# A minibinder for a mycobacterial carboxymuconolactone decarboxylase-like protein

A leucine stands out from one helix of the target, and side chains from the opening loop and first helix of a 63-residue minibinder gather around it. The target is a carboxymuconolactone decarboxylase-like domain-containing protein from Mycobacterium. All structures and binding effects described here come from computational prediction, not from bench measurements.

Target sequence: MRLHSVARGRFGTRLLFAALRAATRRDIPDIIKMRHYRPRFFGKPFFALVQAVMRGPSPWTVGERELFAAFVSEQNRCQFCATTHVAVASAVLDPAITVAAVSDWRTAAVDDRVRATLGLLEKLTRTPDEIGPPDVRAVLDTGVSPEAVRDAIEVCALFNTINRVADGLDFRLPTTDEGAFNARVLLRLGYR

Starting binder: PSKLSDEDLLVMVDLMYFAMPELQKVITKEELKKELKQFKKENPGFAFMMFQIFIYKKYLKNQ

Co-folded model of the target and the binder:
Amino acid sequence: MRLHSVARGRFGTRLLFAALRAATRRDIPDIIKMRHYRPRFFGKPFFALVQAVMRGPSPWTVGERELFAAFVSEQNRCQFCATTHVAVASAVLDPAITVAAVSDWRTAAVDDRVRATLGLLEKLTRTPDEIGPPDVRAVLDTGVSPEAVRDAIEVCALFNTINRVADGLDFRLPTTDEGAFNARVLLRLGYR
Amino acid sequence: PSKLSDEDLLVMVDLMYFAMPELQKVITKEELKKELKQFKKENPGFAFMMFQIFIYKKYLKNQ
Repeated sequence: MRLHSVARGRFGTRLLFAALRAATRRDIPDIIKMRHYRPRFFGKPFFALVQAVMRGPSPWTVGERELFAAFVSEQNRCQFCATTHVAVASAVLDPAITVAAVSDWRTAAVDDRVRATLGLLEKLTRTPDEIGPPDVRAVLDTGVSPEAVRDAIEVCALFNTINRVADGLDFRLPTTDEGAFNARVLLRLGYR
Repeated sequence: PSKLSDEDLLVMVDLMYFAMPELQKVITKEELKKELKQFKKENPGFAFMMFQIFIYKKYLKNQ
């Protein structure tokens, strides 16, 4: 991680992380370390926001919102975020379909609602200046409600911002085992 | 109506400002919060992405 003082931590927090490493036999994700070291940005209010967007009531399932997060993160080339959210989405969706949707949404074996929404999110992420009413209409025409469109856009806005933070701080990539464990934790406990 | 509370919106603004060094060069965080207050008043129920695009066009597009 880019900020050495955050990576090393305070004494009391270092004891907590040592206990967590012992209990889980895994390293602490850098985003969790940031929760304890920079609480103004990454404290309870930040994780409450992420919880509201990713776990709150929505026409989209948890797996579908995690797929949207993974997709946006891949478009931004945020390897930490893409890897993390592919793992979470793959734990509740078909993993091969998840990977295909993230890498090539046009040909992936996802339903038409999801495919059209990924197209909107690609454009919002890569070329936001080109967004217009036809892009939203294409999603609505598959049966996606205006509420569902809004929820997908909120995931997109959130992860466009999180991707920049993760890249700027150069978050460590988890191993495959760590990634699978972290995905199960995010599914079971959410973001709080 | 937006699912994000006023507190959630301020967290998004803080995160946005932290994440964008290019924005930090042209506007202060307090000025960005002022922009959010005005934007929300003029666009009730906005999706936060609309605000992000607005700020990009106003402060960054011609830089």

That leucine is the target's L49. It belongs to a nonpolar stretch that includes the target's F41, I153, A157 and L158, bordered by charged residues such as R150, E154 and R164. Each variant makes one swap in the current lead, initially the starting binder, and is compared with it.

## The patch around target I153

The first variant, A47L, is predicted to stabilize the complex. In the loop before binder helix 4, alanine only grazes the target's R150 and I153, whereas leucine rests against both and reaches E154. The added nonpolar contact apparently outweighs the loss of backbone hydrogen bonds from binder G45 and F46 to R150. This variant becomes the current lead.

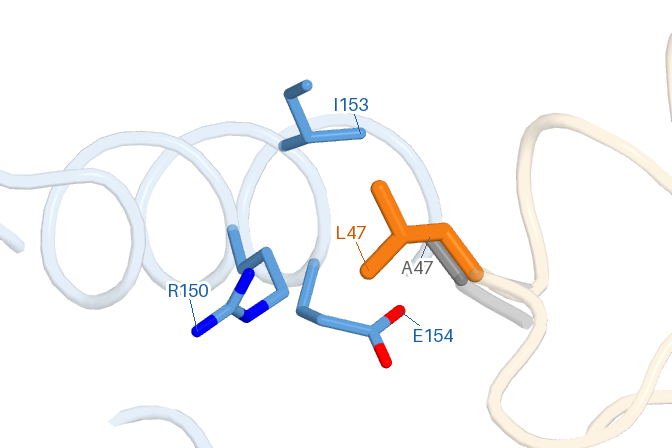
A47L beside target R150, I153 and E154, with the old side chain gray, the new one orange and target residues blue. Each close-up shows one of several predicted models, with close polar atoms joined by dashes; the description keeps to bonds found in a majority of the models.

With M49I, predicted affinity is far lower. On binder helix 4, isoleucine meets target L124, I153 and A157 just as methionine does, but binder L4, M12 and L15 lose contact with target L49, A157 and F41, respectively. A stiff, β-branched side chain may fit poorly where flexible methionine settles, shifting the binder as a whole.

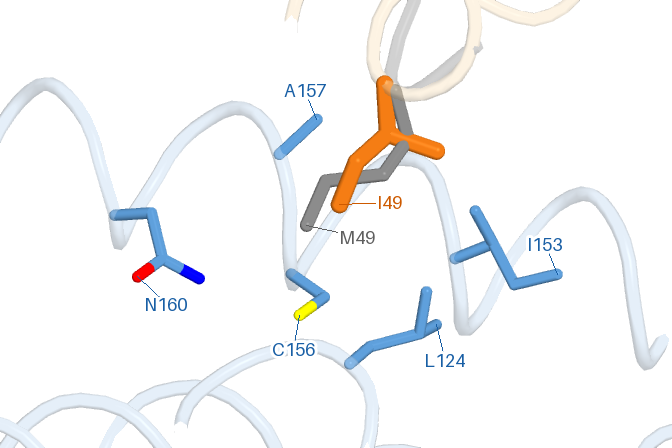
M49I with target L124, I153, C156, A157 and N160.

## Binder helix 1 and the target's nonpolar face

D14E leaves predicted affinity essentially unchanged. Either acid on helix 1 only brushes target F41, so the extra methylene has little to act on. The hydrogen bond from binder G45 to target R150 returns, but the lead keeps D14.

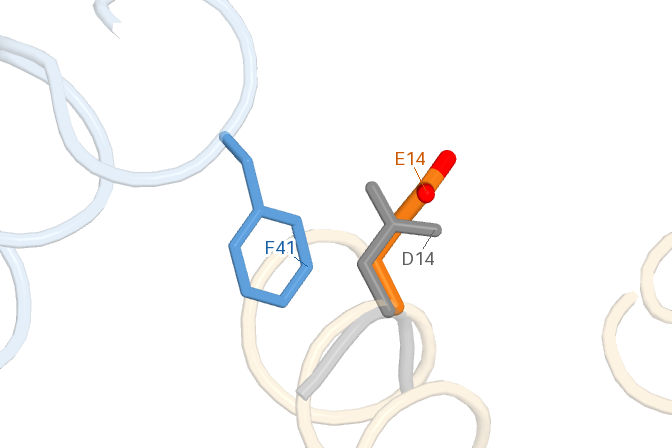
D14E near target F41.

M12F is computed to be strongly favorable. Phenylalanine on helix 1 touches the same target residues as methionine: L49, A157 and L158. Its broad, rigid ring probably fills the space among them more completely. Binder G45 and F48 also gain backbone hydrogen bonds to target R150 and E154, while binder L4 loses contact with E154. The current lead now carries F12 and L47.

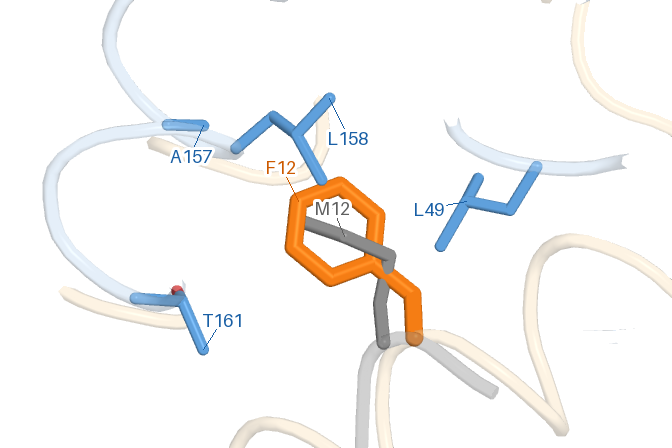
M12F among target L49, A157, L158 and T161.

## The two ends of the interface

Predicted affinity holds steady with I53L. Both isomers lie against target P128 from binder helix 4, which suggests that this contact is indifferent to where the side chain branches. I53 stays.

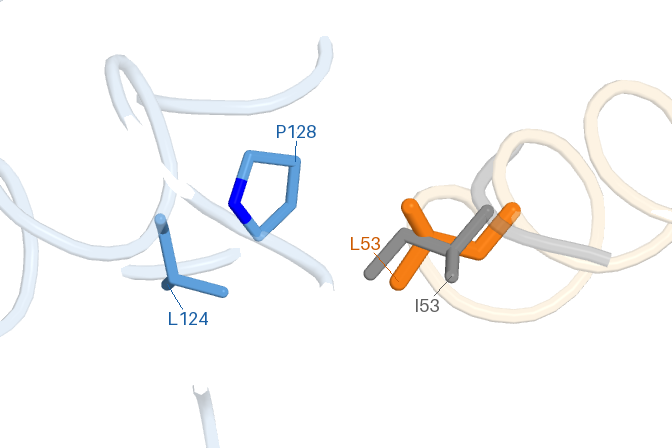
I53L with target L124 and P128.

L4D is predicted to destabilize the complex severely. Leucine in the binder's opening loop leans on target L49; with aspartate, the binder cannot be placed reliably, so its contacts are unknown. A carboxylate would plausibly be unwelcome beside a nonpolar surface and the target's acidic E154.

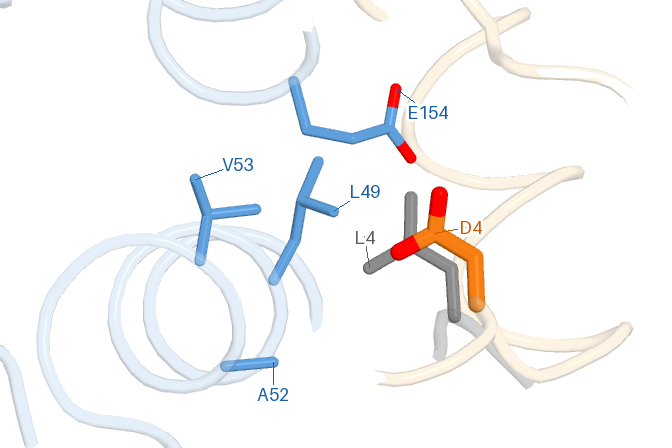
L4D, laid onto the earlier design's pose, with target L49, A52, V53 and E154.

Y56F is computed to be neutral. The tyrosine on helix 4 just skims target D129, and phenylalanine has no lasting partner, so the hydroxyl seems to contribute little. Binder F18 gains a contact with target L169, but the swap is not retained.

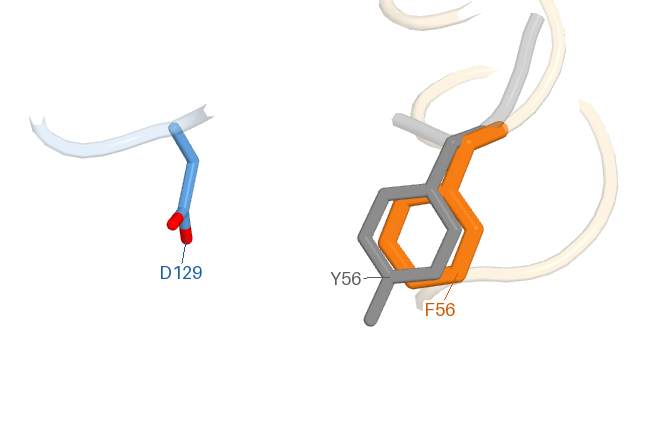
Y56F near target D129.

## The loop over target R150

L47M makes no appreciable difference to predicted affinity. Methionine keeps leucine's contacts with target R150 and I153 and gives up E154. Covering R150 and I153 with a sizeable nonpolar side chain thus appears sufficient. The lead keeps leucine.

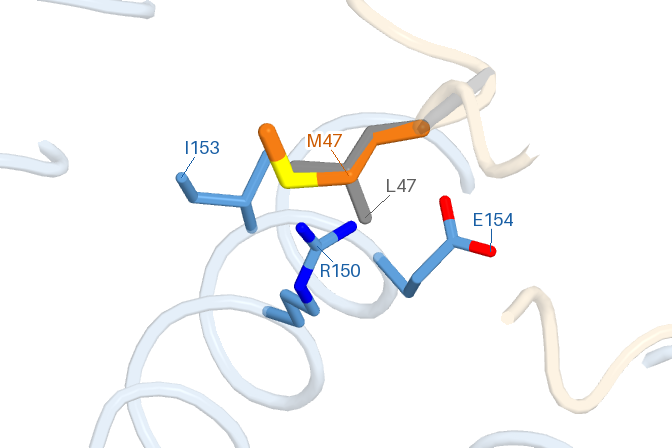
L47M beside target R150, I153 and E154.

For F46I, predicted affinity is lower. The binder's phenylalanine hardly reaches target R150, and isoleucine makes no persistent contact, so direct interactions explain little. Backbone hydrogen bonds from binder A19 to target R164 and from binder F48 to target E154 disappear, while binder L4 regains E154. The ring may help shape the binder's own loop.

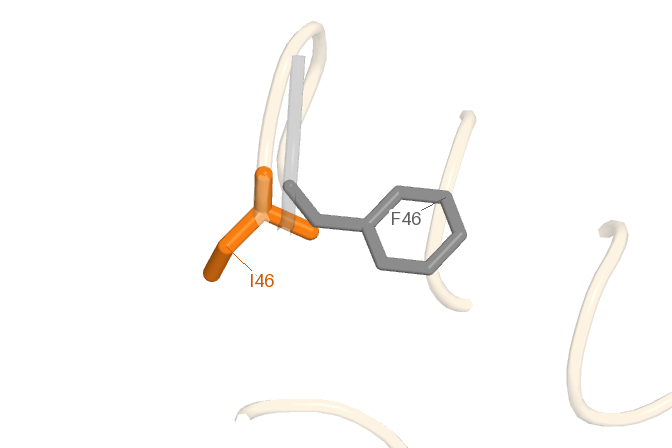
F46I, with no target residue close enough to be drawn.

G45D neither raises nor lowers predicted affinity noticeably. This loop residue bonds to target R150 through its backbone, which aspartate does as well as glycine, and no salt bridge forms. Binder P1 and F46 gain backbone bonds to R150, and binder M20 meets target R164 as A19 loses its bond there. G45 remains.

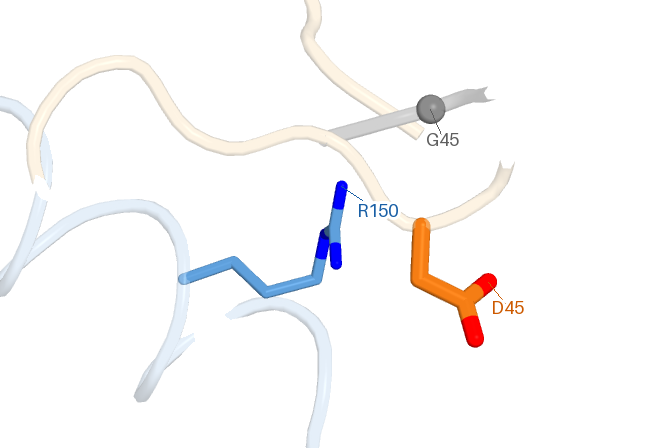
G45D beside target R150.

## Around target L49 and A157

L4F is computed to be highly unfavorable. Phenylalanine keeps the contact with target L49 and adds V53 and E154, and binder M20 reaches target R164. However, the neighboring binder K3 loses its salt bridge to target E147 and its packing against E147 and D151. The larger ring probably displaces the opening loop. Together with the aspartate variant, this suggests that position 4 needs both nonpolar character and moderate size.

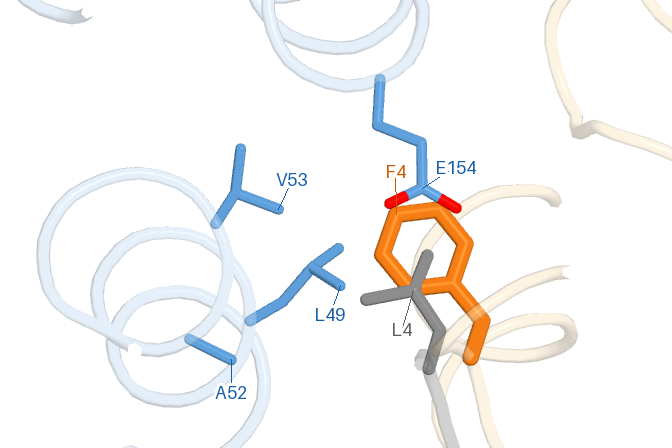
L4F with target L49, A52, V53 and E154.

Q52G is predicted to destabilize the complex. From binder helix 4, glutamine lies against target A157 and hydrogen-bonds to its backbone and to the T161 side chain. Glycine does none of this and also tends to loosen helices. Farther away, binder A19 and E22 lose their hydrogen bond and salt bridge to target R164.

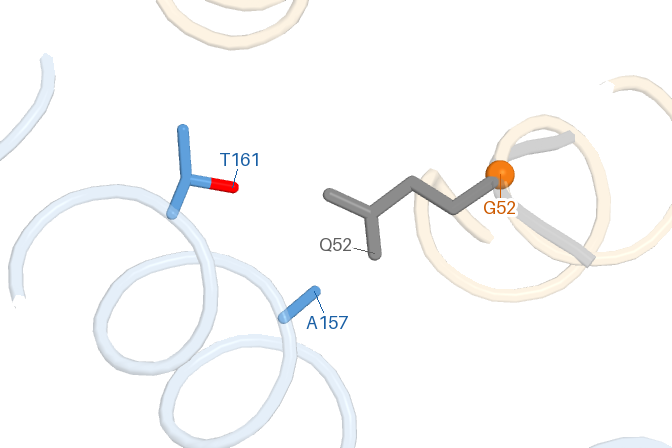
Q52G with target A157 and T161.

Predicted affinity is higher with D8H. In the current lead, aspartate on helix 1 makes only glancing contact with target A48, L49 and A52, whereas histidine settles against L49. A largely uncharged ring likely suits this nonpolar surface better than a carboxylate that prefers water. H8 joins F12 and L47 in the current lead.

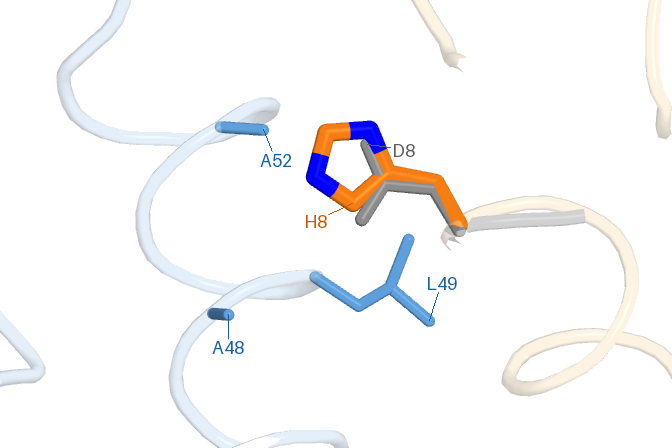
D8H with target A48, L49 and A52.

F12L lowers predicted affinity sharply. Leucine still touches target L49 and L158 but no longer reaches A157, and the backbone bonds from binder G45 and F48 are lost. Binder S2 and L4 pick up target E154, while binder K29 comes near the like-charged target R40. The shorter, branched side chain seems unable to span the space that the ring fills.

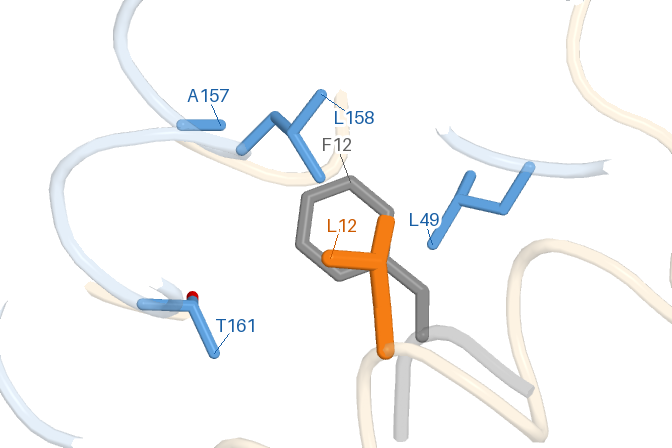
F12L among target L49, A157, L158 and T161.

## The edge at target R164 and the adjoining groove

A19D is predicted to be strongly destabilizing. Alanine on helix 1 sits lightly against target T161, R164 and V165; aspartate presses on R164 and V165 without forming a salt bridge. Binder E22 and K61 lose their salt bridges to target R164 and D129, and binder Q52 loses its packing against target A157. A larger, charged group probably crowds this spot and tilts the binder.

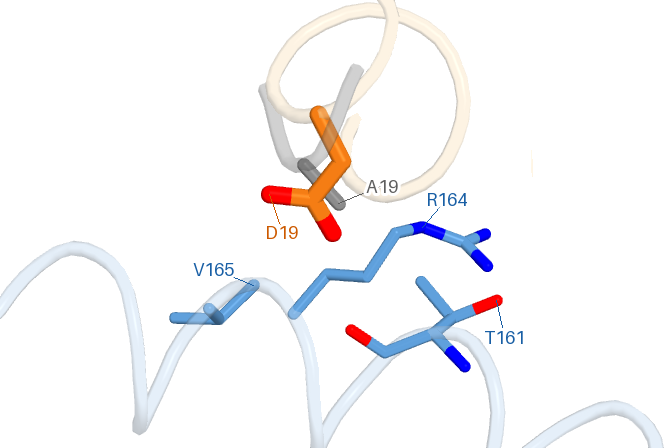
A19D with target T161, R164 and V165.

With E22W, predicted affinity is lower. Glutamate on binder helix 2 pairs with target R164, whereas tryptophan finds no stable partner. New contacts from binder L15 to target V165 and from binder F18 to target L169 apparently do not make up for the lost charge pair.

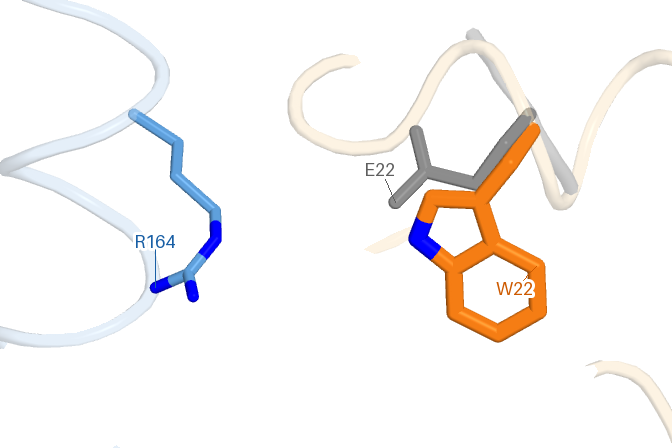
E22W near target R164.

F12M, which restores the starting residue, is computed to be unfavorable. Methionine keeps target L49, A157 and L158, but binder L47 and F48 lose their interactions with target E154. Binder L4 gains target V53 and E154, and binder F46 bonds to target R150. Methionine seems to have the reach that leucine lacks without the breadth of the ring, and the lead keeps F12.

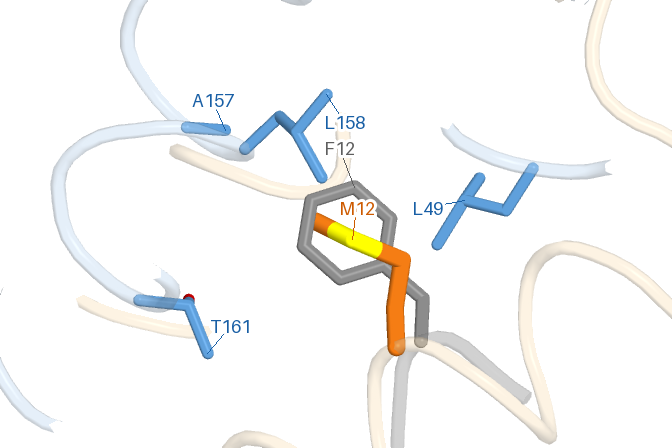
F12M among target L49, A157, L158 and T161.

## The whole interface

The best design overall carries D8H, M12F and A47L. Its predicted affinity is far higher than that of the starting binder, and its interface is modelled with confidence.

Final binder: PSKLSDEHLLVFVDLMYFAMPELQKVITKEELKKELKQFKKENPGFLFMMFQIFIYKKYLKNQ

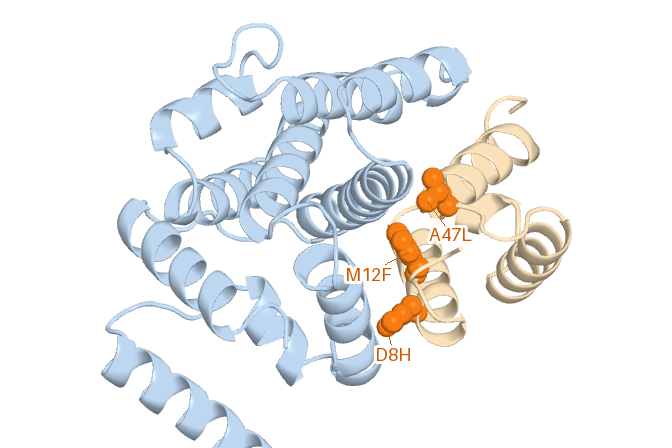
The whole final complex, with the target pale blue, the binder pale orange and the side chains that differ from the start as orange spheres.

The predictions favor a closely fitted nonpolar center. Over target L49, A157 and L158, binder position 12 does best with phenylalanine, while leucine at 4 and histidine at 8 further cover L49. Around target I153, the preference is for leucine or methionine at binder position 47 and flexible methionine at 49. Binder V11, L15 and F18 extend the nonpolar contact, though they are not varied here.

Around that center, the predictions favor glutamine at binder position 52 for target A157 and T161, glutamate at 22 for target R164, a small alanine at 19, and phenylalanine at 46 despite its scant direct contact. Binder positions 14, 45, 53 and 56 tolerate the swaps tried.

The predictions disfavor aspartate at binder positions 4, 8 and 19, a bulky ring at 4 or 22, isoleucine at 46 or 49, leucine or methionine at 12, and glycine at 52. Extra contacts are a poor guide when they come at the expense of the bordering salt bridges.